Q: The target is the myosin-2 essential light chain from Endopterygota: MSVIILLFLFLQAAYTEDQLAEFQEAFNLFDNRGDGKIQLGQVGECLRALGQNPTESDVKKCTHQLKPDERISFEVFLPIYQAISKARSGDTADDFIEGLRHFDKDASGYISSAELRHLLTTLGEKLTDEEVEQLLANMEDQQGNINYEEFVRMVMSG

The starting design is a 65-residue minibinder: DDDDDDDVAFLTAVAGLLAYSLYFDDDGEFVFDVFEEIAEENDDPEELATEYFIFFLQRKIRKRR

This is the structural model for those sequences.
């Protein structure tokens, strides 16, 4: 499964049905052929119809890999919409805090040091035990728990 | 456990990190290639979302140094 299609699937789960219907309705206004696709040159106009204010540079970056005459499906457009909505902020502390909250089943504001270590050493681009030991050296409280808002702020700003 | 709102917040965060990285981060092609490789070994969207989230956290940790 392509990463773009995965991103589309994540966005389908993330947006409400009403939001998705609004996005699809706006997209359909630019689909002159009725074939489920719009022209590359219409991407910026479609984004603006949905309330975004991208620069031409932003649109060019999101469409750089596409051929000049390529028509864009909704499955390709929705990821671009999400990217444009993130263009000025980039990855933020809130993104990482919300992600770690997923593992905080008690909504306590804390994750165990053991659990965070397990995640960081077994998933993704795995950290070494030494990297994690150095990372967590000053973050763990007396109960072996980590305030993940404080952790994210440390990571994001040093 | 009925925690659909928590899943939505998580997927929203992952989708934001992924969308920004793919289109606006200088490392987007590298991230794309890594994520394609991860997706070849696993086809469960929830597990993939977790893998991708941890990957972005790890990259932020490493760039801090």
């Amino acid at each position: 499964m392509s990463v773009i299609i995965l991103l589309f699937l994540f966005l389908q789960a993330a947006y409400t049905e009403d939001q998705l219907a609004e996005f699809q309705e706006a997209f359909n206004l630019f689909d002159n052929r009725g074939d489920g696709k719009i022209q590359l040159g219409q991407v910026g106009e479609c984004l603006r119809a949905l309330g975004q204010n991208p620069t031409e540079s932003d649109v060019k970056k999101c469409t750089h890999q596409l051929k000049p005459d390529e028509r864009i499906s909704f499955e390709v457009f929705l990821p671009i919409y999400q990217a444009i909505s993130k263009a000025r902020s980039g990855d933020t502390a809130d993104d990482f805090i919300e992600g770690l909250r997923h593992f905080d089943k008690d909504a306590s504001g804390y994750i165990s040091s053991a659990e965070l270590r397990h995640l960081l050493t077994t998933l993704g681009e795995k950290l070494t035990d030494e990297e994690v030991e150095q990372l967590l050296a000053n973050m763990e409280d007396q109960q072996g728990n980590i305030n993940y808002e404080e952790f994210v702020r440390m990571v994001m700003s040093g | 456990d009925d925690d659909d709102d928590d899943d939505v917040a998580f997927l929203t965060a992952v989708a934001g990190l992924l969308a920004y990285s793919l289109y606006f981060d200088d490392d987007g092609e590298f991230v794309f290639d890594v994520f394609e490789e991860i997706a070849e070994e696993n086809d469960d969207p929830e597990e993939l979302a977790t893998e991708y989230f941890i990957f972005f956290l790890q990259r932020k940790i490493r760039k801090r140094r």

Where does it sit?

A: The binder's first helix runs past the target's N-terminal helix and its Q82 to H102 stretch. The second meets the target's V3, and the third lies along the target's F96, L120 and the loop around E125. All structures and outcomes here are computed, with no experimental measurements. The starting design is the current lead.

Q: Are Y to M at position 52, F to V at 55 and L to G at 57 likely to make the binder stickier?

A: No, likely unchanged, so the current lead stays. M52 loses the target's L6 and F10, and G57 gives up L120 and F151, while V55 still meets E125. The contacts don't explain why these losses are tolerated.

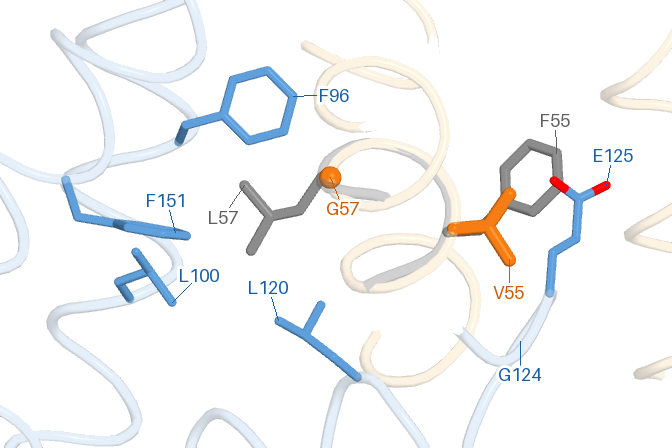
L to G at 57 and F to V at 55 near the target's F96, L120 and E125, with old side chains gray, new ones orange and target residues blue. These views use one predicted model apiece and draw its polar contacts as dashes; the text goes by what most predictions agree on, which may be fewer bonds.

Q: Is the mutant with F to M at position 10, F to M at 35 and R to K at 64 an improvement?

A: No, it's predicted to be on par and isn't kept. M10 still covers the target's G99 and H102, and M35 still meets V3. K64 stays beside M154 and V155 without arginine's hydrogen bond. Similar chemistry probably does a similar job.

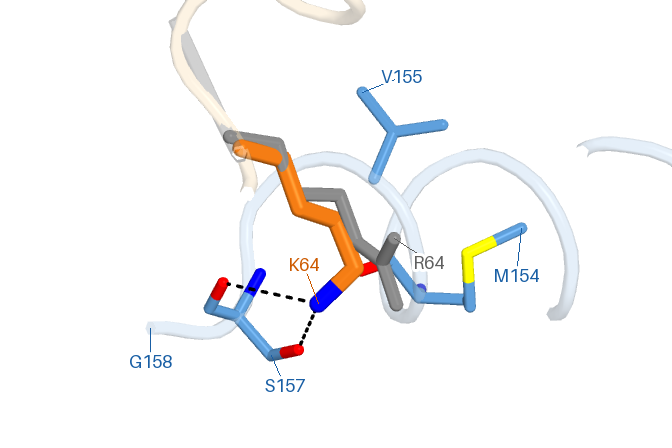
R to K at 64 beside the target's M154 and V155.

Q: Does the binder bind better with A to P at position 9, L to P at 17 and F to L at 53?

A: No, it's predicted to be far worse, with no reliable placement on the target. L17 and F53 both lie against the target's F96 in the current lead. Prolines disrupt helical hydrogen bonding, so damage to the first helix is a plausible cause.

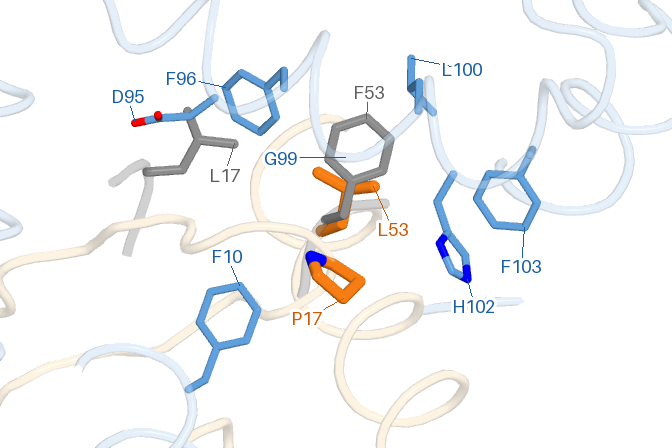
F to L at 53 and L to P at 17, with the target's D95, F96 and F103.

Q: Is P to E at position 45 with R to D at 62 an upgrade or a downgrade?

A: A large predicted downgrade, again without a trustworthy pose. P45 only grazes the target, but R62 forms salt bridges with the target's E125 and E131. Aspartate there would probably be repelled.

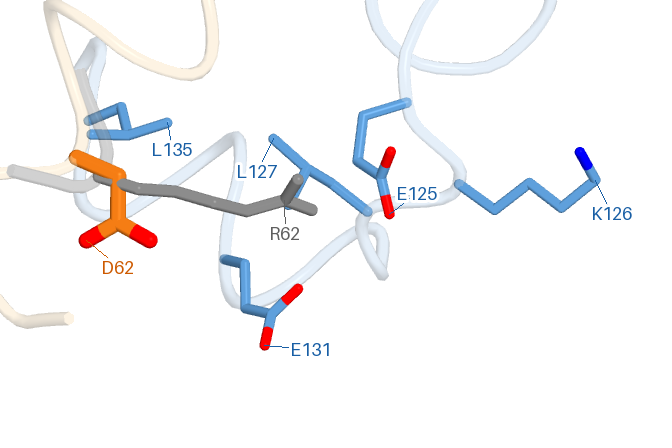
R to D at 62, with the target's E125 and E131.

Q: After L to F at position 17 and F to L at 56, does the binder attach better?

A: No, it's expected to attach less well. Both still touch the target's F96, but F17 loses D91, and other first-helix contacts shift. The ring may fit less comfortably than leucine, though either mutation could be responsible.

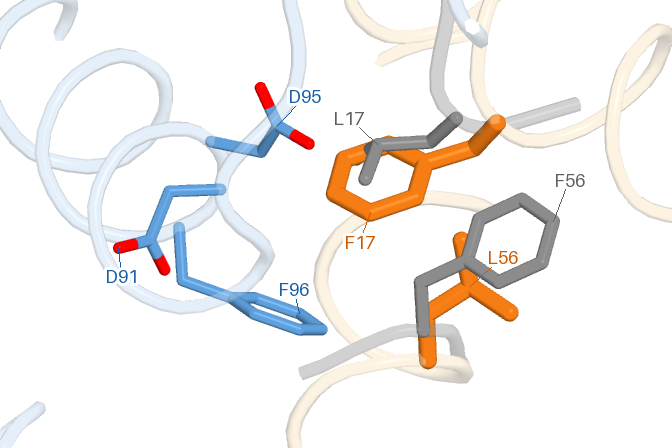
L to F at 17 and F to L at 56 around the target's D91, D95 and F96.

Q: Is the mutant with F to S at position 53, Q to V at 58 and R to T at 65 stronger or weaker?

A: Weaker, as modelled. Serine cannot fill the ring's place among the target's F96, L100 and F103. Valine cannot make glutamine's hydrogen bonds to the backbone of L120, L123 and E125, and T65 loses the bond to Q134. Any of these could contribute.

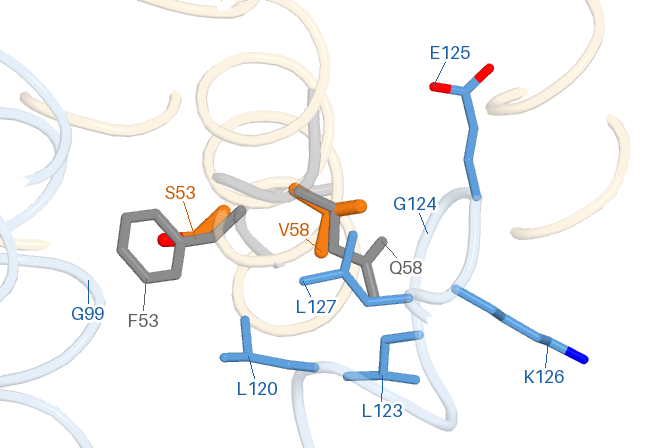
Q to V at 58 and F to S at 53, with the target's G99, L120 and E125.

Q: Are L to F at position 22 and Q to R at 58 likely to make it stickier?

A: No, likely less sticky. F22 trades the target's V3 for I4. R58 keeps backbone bonds to L123 and E125 but loses L120's, and the binder's E51 lets go of the target's G124. Glutamine's size may suit this loop better.

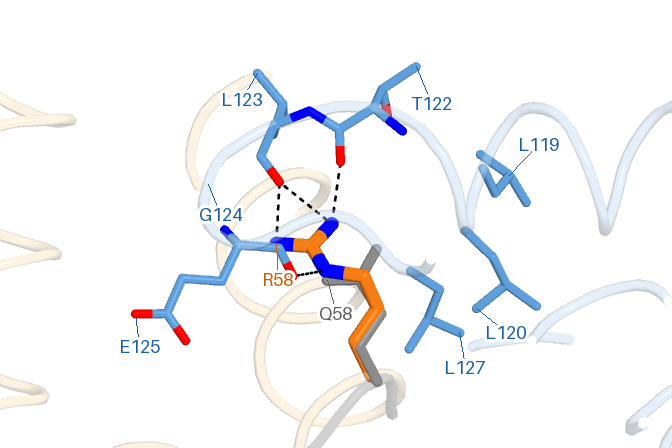
Q to R at 58 beside the target's L120, L123 and E125.

Q: Is the mutant with F to L at position 10, F to Q at 53 and I to V at 54 an improvement?

A: No, it's a large predicted step backward. L10 keeps only the target's H102, Q53 only G99, and V54 only L123. Much of the nonpolar patch from F96 to L120 loses its partners, which probably accounts for the drop.

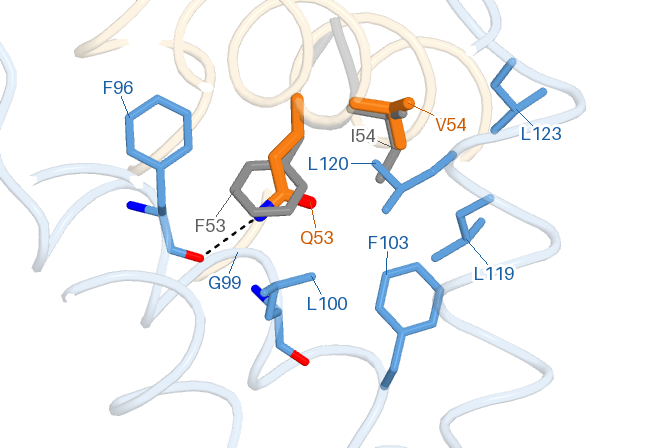
F to Q at 53 and I to V at 54, with the target's F96, F103 and L120.

Q: Does it bind better with E to V at position 36 and R to M at 59?

A: No, worse by prediction. E36 hydrogen-bonds to the backbone of the target's V3, which a valine side chain cannot do. Position 59 has no steady contact either way, so that lost bond is the more visible suspect.

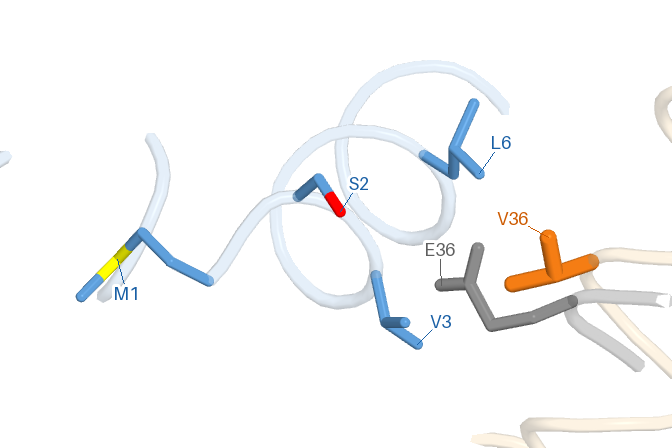
E to V at 36 near the target's V3 and L6.

Q: Is A to E at position 19 with Y to W at 23 an upgrade or a downgrade?

A: A predicted downgrade. E19 gains a backbone bond to the target's A83, but W23 leaves P79 and A83 for I4, keeping C62. The larger side chains may crowd this surface.

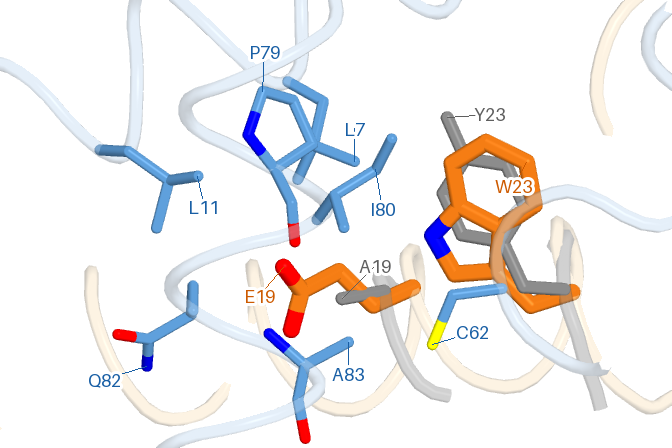
Y to W at 23 and A to E at 19, with the target's C62, P79 and A83.

Q: After A to F at position 39, L to V at 57 and R to G at 65, does it attach better?

A: No, it's expected to attach less well. F39 reaches the target's S2 and L6, V57 loses L120, and G65 loses Q134. Since an earlier mutant tolerates glycine at 57, shortening that side chain alone is an unconvincing explanation.

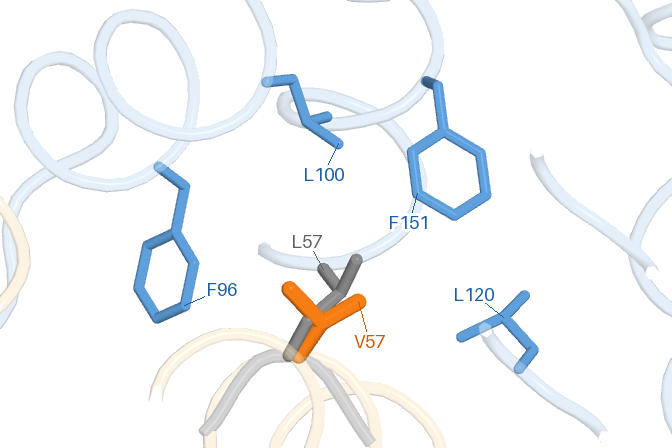
L to V at 57 among the target's F96, L120 and F151.

Q: Is the mutant with L to Q at position 17, A to K at 19 and L to A at 48 stronger or weaker?

A: Much weaker, as modelled. Q17 retains only the target's F96, K19 loses alanine's fit against Q82 and A83, and A48 no longer reaches L6. Losing close packing in several places probably adds up.

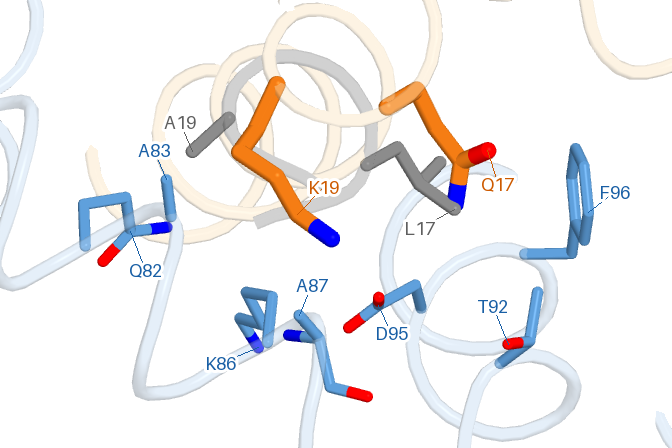
A to K at 19 and L to Q at 17, with the target's Q82, A83 and F96.

Q: Are F to L at position 10 and G to N at 16 likely to make it stickier?

A: Yes, likely stickier, and this mutant becomes the current lead. Where glycine hardly reaches the target, N16 hydrogen-bonds to its Q82 and rests against K86. L10 keeps H102 but loses G99. The new bond is a plausible reason, though neither mutation is tested alone.

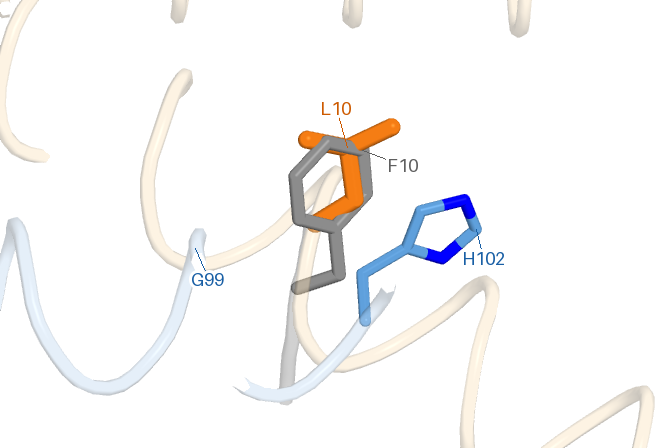
F to L at 10 near the target's G99 and H102.

Q: Is the mutant with D to T at position 7, F to Y at 30 and E to Q at 36 an improvement?

A: Yes, a predicted improvement, so it becomes the current lead. Y30's hydroxyl bonds to the target's E125, although the binder's R62 loses its salt bridge there. Q36 keeps the V3 backbone bond and adds one to M1, perhaps because an amide can both donate and accept. T7, like aspartate, only brushes H102. The mutations' separate shares are unknown.

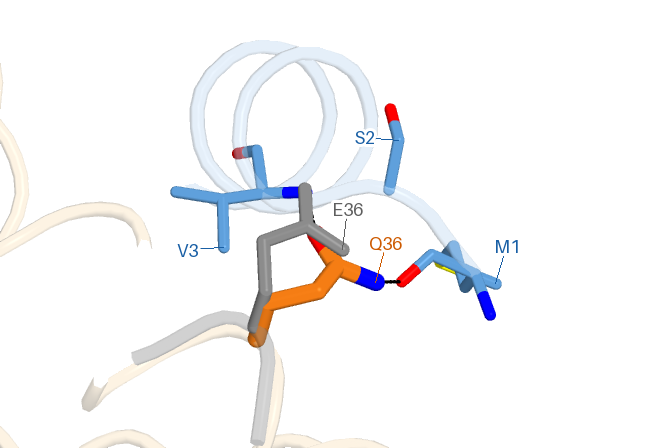
E to Q at 36 beside the target's M1, S2 and V3.

Q: Does it bind better with Y to Q at position 20 and F to L at 56?

A: No, it's predicted to be worse. Q20 gains a backbone bond to the target's A83 but loses the ring's contact with A87 and G90, perhaps a poor trade. Position 56 only skims F96 either way, yet both mutants carrying L56 fall behind, so it may contribute.

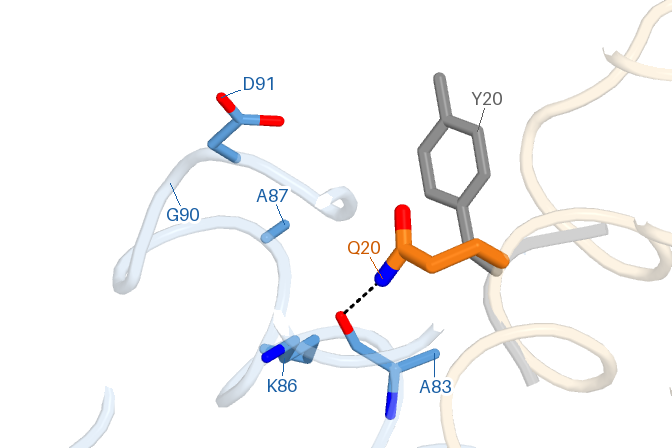
Y to Q at 20, with the target's A83, K86, A87 and G90.

Q: Is A to Y at position 39 with R to Q at 62 an upgrade or a downgrade?

A: A predicted downgrade. Q62 still touches the target's L127 but loses the E131 salt bridge and backbone bonds to E125 and K126, suggesting that arginine's charge and reach matter. Y39 meets S2 and L6, as phenylalanine does, and could share the blame.

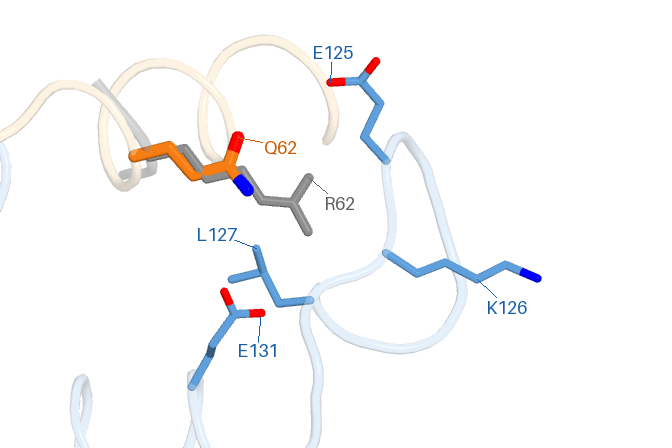
R to Q at 62 near the target's E125, K126 and E131.

Q: After V to Y at position 8, N to D at 16 and E to I at 51, does it attach better?

A: No, it's expected to attach less well. Y8 meets the target's A13. D16 keeps the Q82 bond and gains a salt bridge with K86, but sits near the like-charged D95. I51 loses the backbone bond to G124. That loss and the repulsion may outweigh the gains.

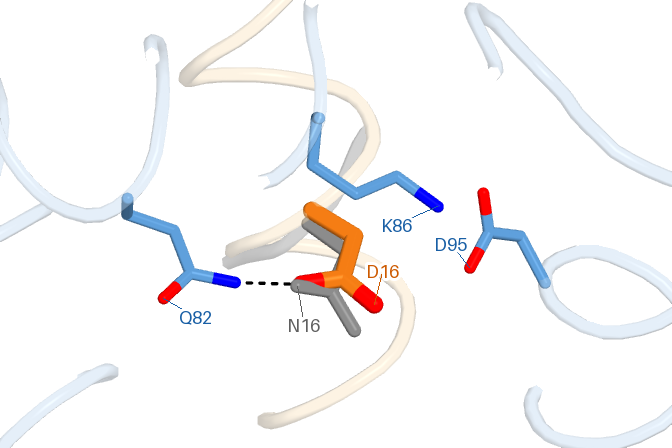
N to D at 16 among the target's Q82, K86 and D95.

Q: Is the mutant with L to F at position 18, Y to R at 23 and I to S at 54 stronger or weaker?

A: Weaker, as modelled. F18 keeps the target's V3 and L7. R23 gains a salt bridge with D58 and backbone bonds but leaves P79, while S54 bonds to L119's backbone and loses L120. The new polar links apparently don't replace the nonpolar fit.

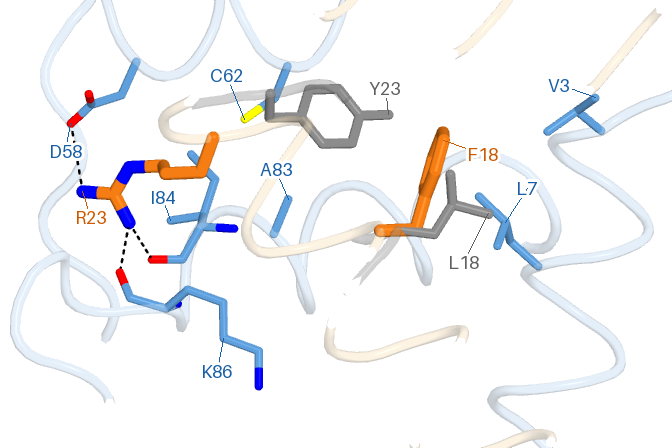
Y to R at 23 and L to F at 18 near the target's V3, L7 and D58, with the old binder laid onto the new pose.

Q: Are N to H at position 16, Y to W at 30 and Q to E at 36 likely to make it stickier?

A: No, likely less sticky. H16 bonds to the target's D95 instead of Q82, W30 loses the E125 bond, and E36 loses M1's. The binder's R62 regains its E125 salt bridge, seemingly without making up the difference.

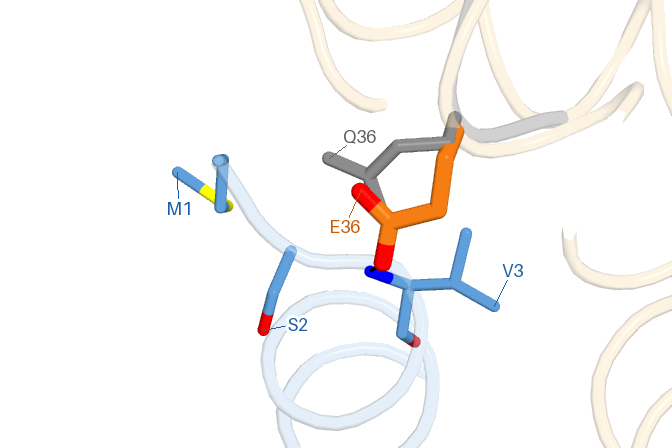
Q to E at 36 beside the target's M1, S2 and V3.

Q: Which design comes out best?

A: The current lead, which carries T7, L10, N16, Y30 and Q36 and is predicted to bind better than the start, with a confidently modelled interface: DDDDDDTVALLTAVANLLAYSLYFDDDGEYVFDVFQEIAEENDDPEELATEYFIFFLQRKIRKRR

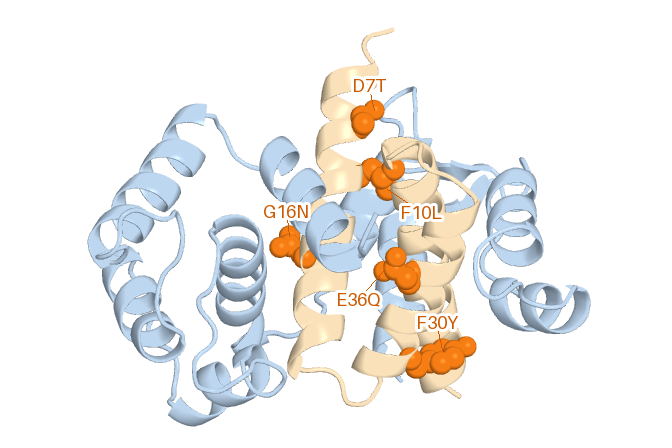
The final complex, with the target pale blue, the binder pale orange and side chains that differ from the start as orange spheres.

Q: What does this target want from a binder?

A: Since mutations always come in groups, each preference is an inference. The predictions favor a nonpolar center: the binder's L17 and F53 against the target's F96, and its I54 against L119, L120 and L123. They also favor a small A19 and aromatic Y20 and Y23 along the target's P79 to G90 stretch.

Around that center, they favor well-placed polar groups: neutral amides at 16, 36 and 58 for the target's Q82, N-terminal backbone and L120 to E125 backbone, a tyrosine hydroxyl at 30 for E125, and arginine at 62 for E131. Positions 10, 35, 52, 55, 57 and 64 look more forgiving.

They argue against prolines within the first helix, acids facing the target's D95 or E131, large rings at 39, and smaller or polar replacements at 53 and 54.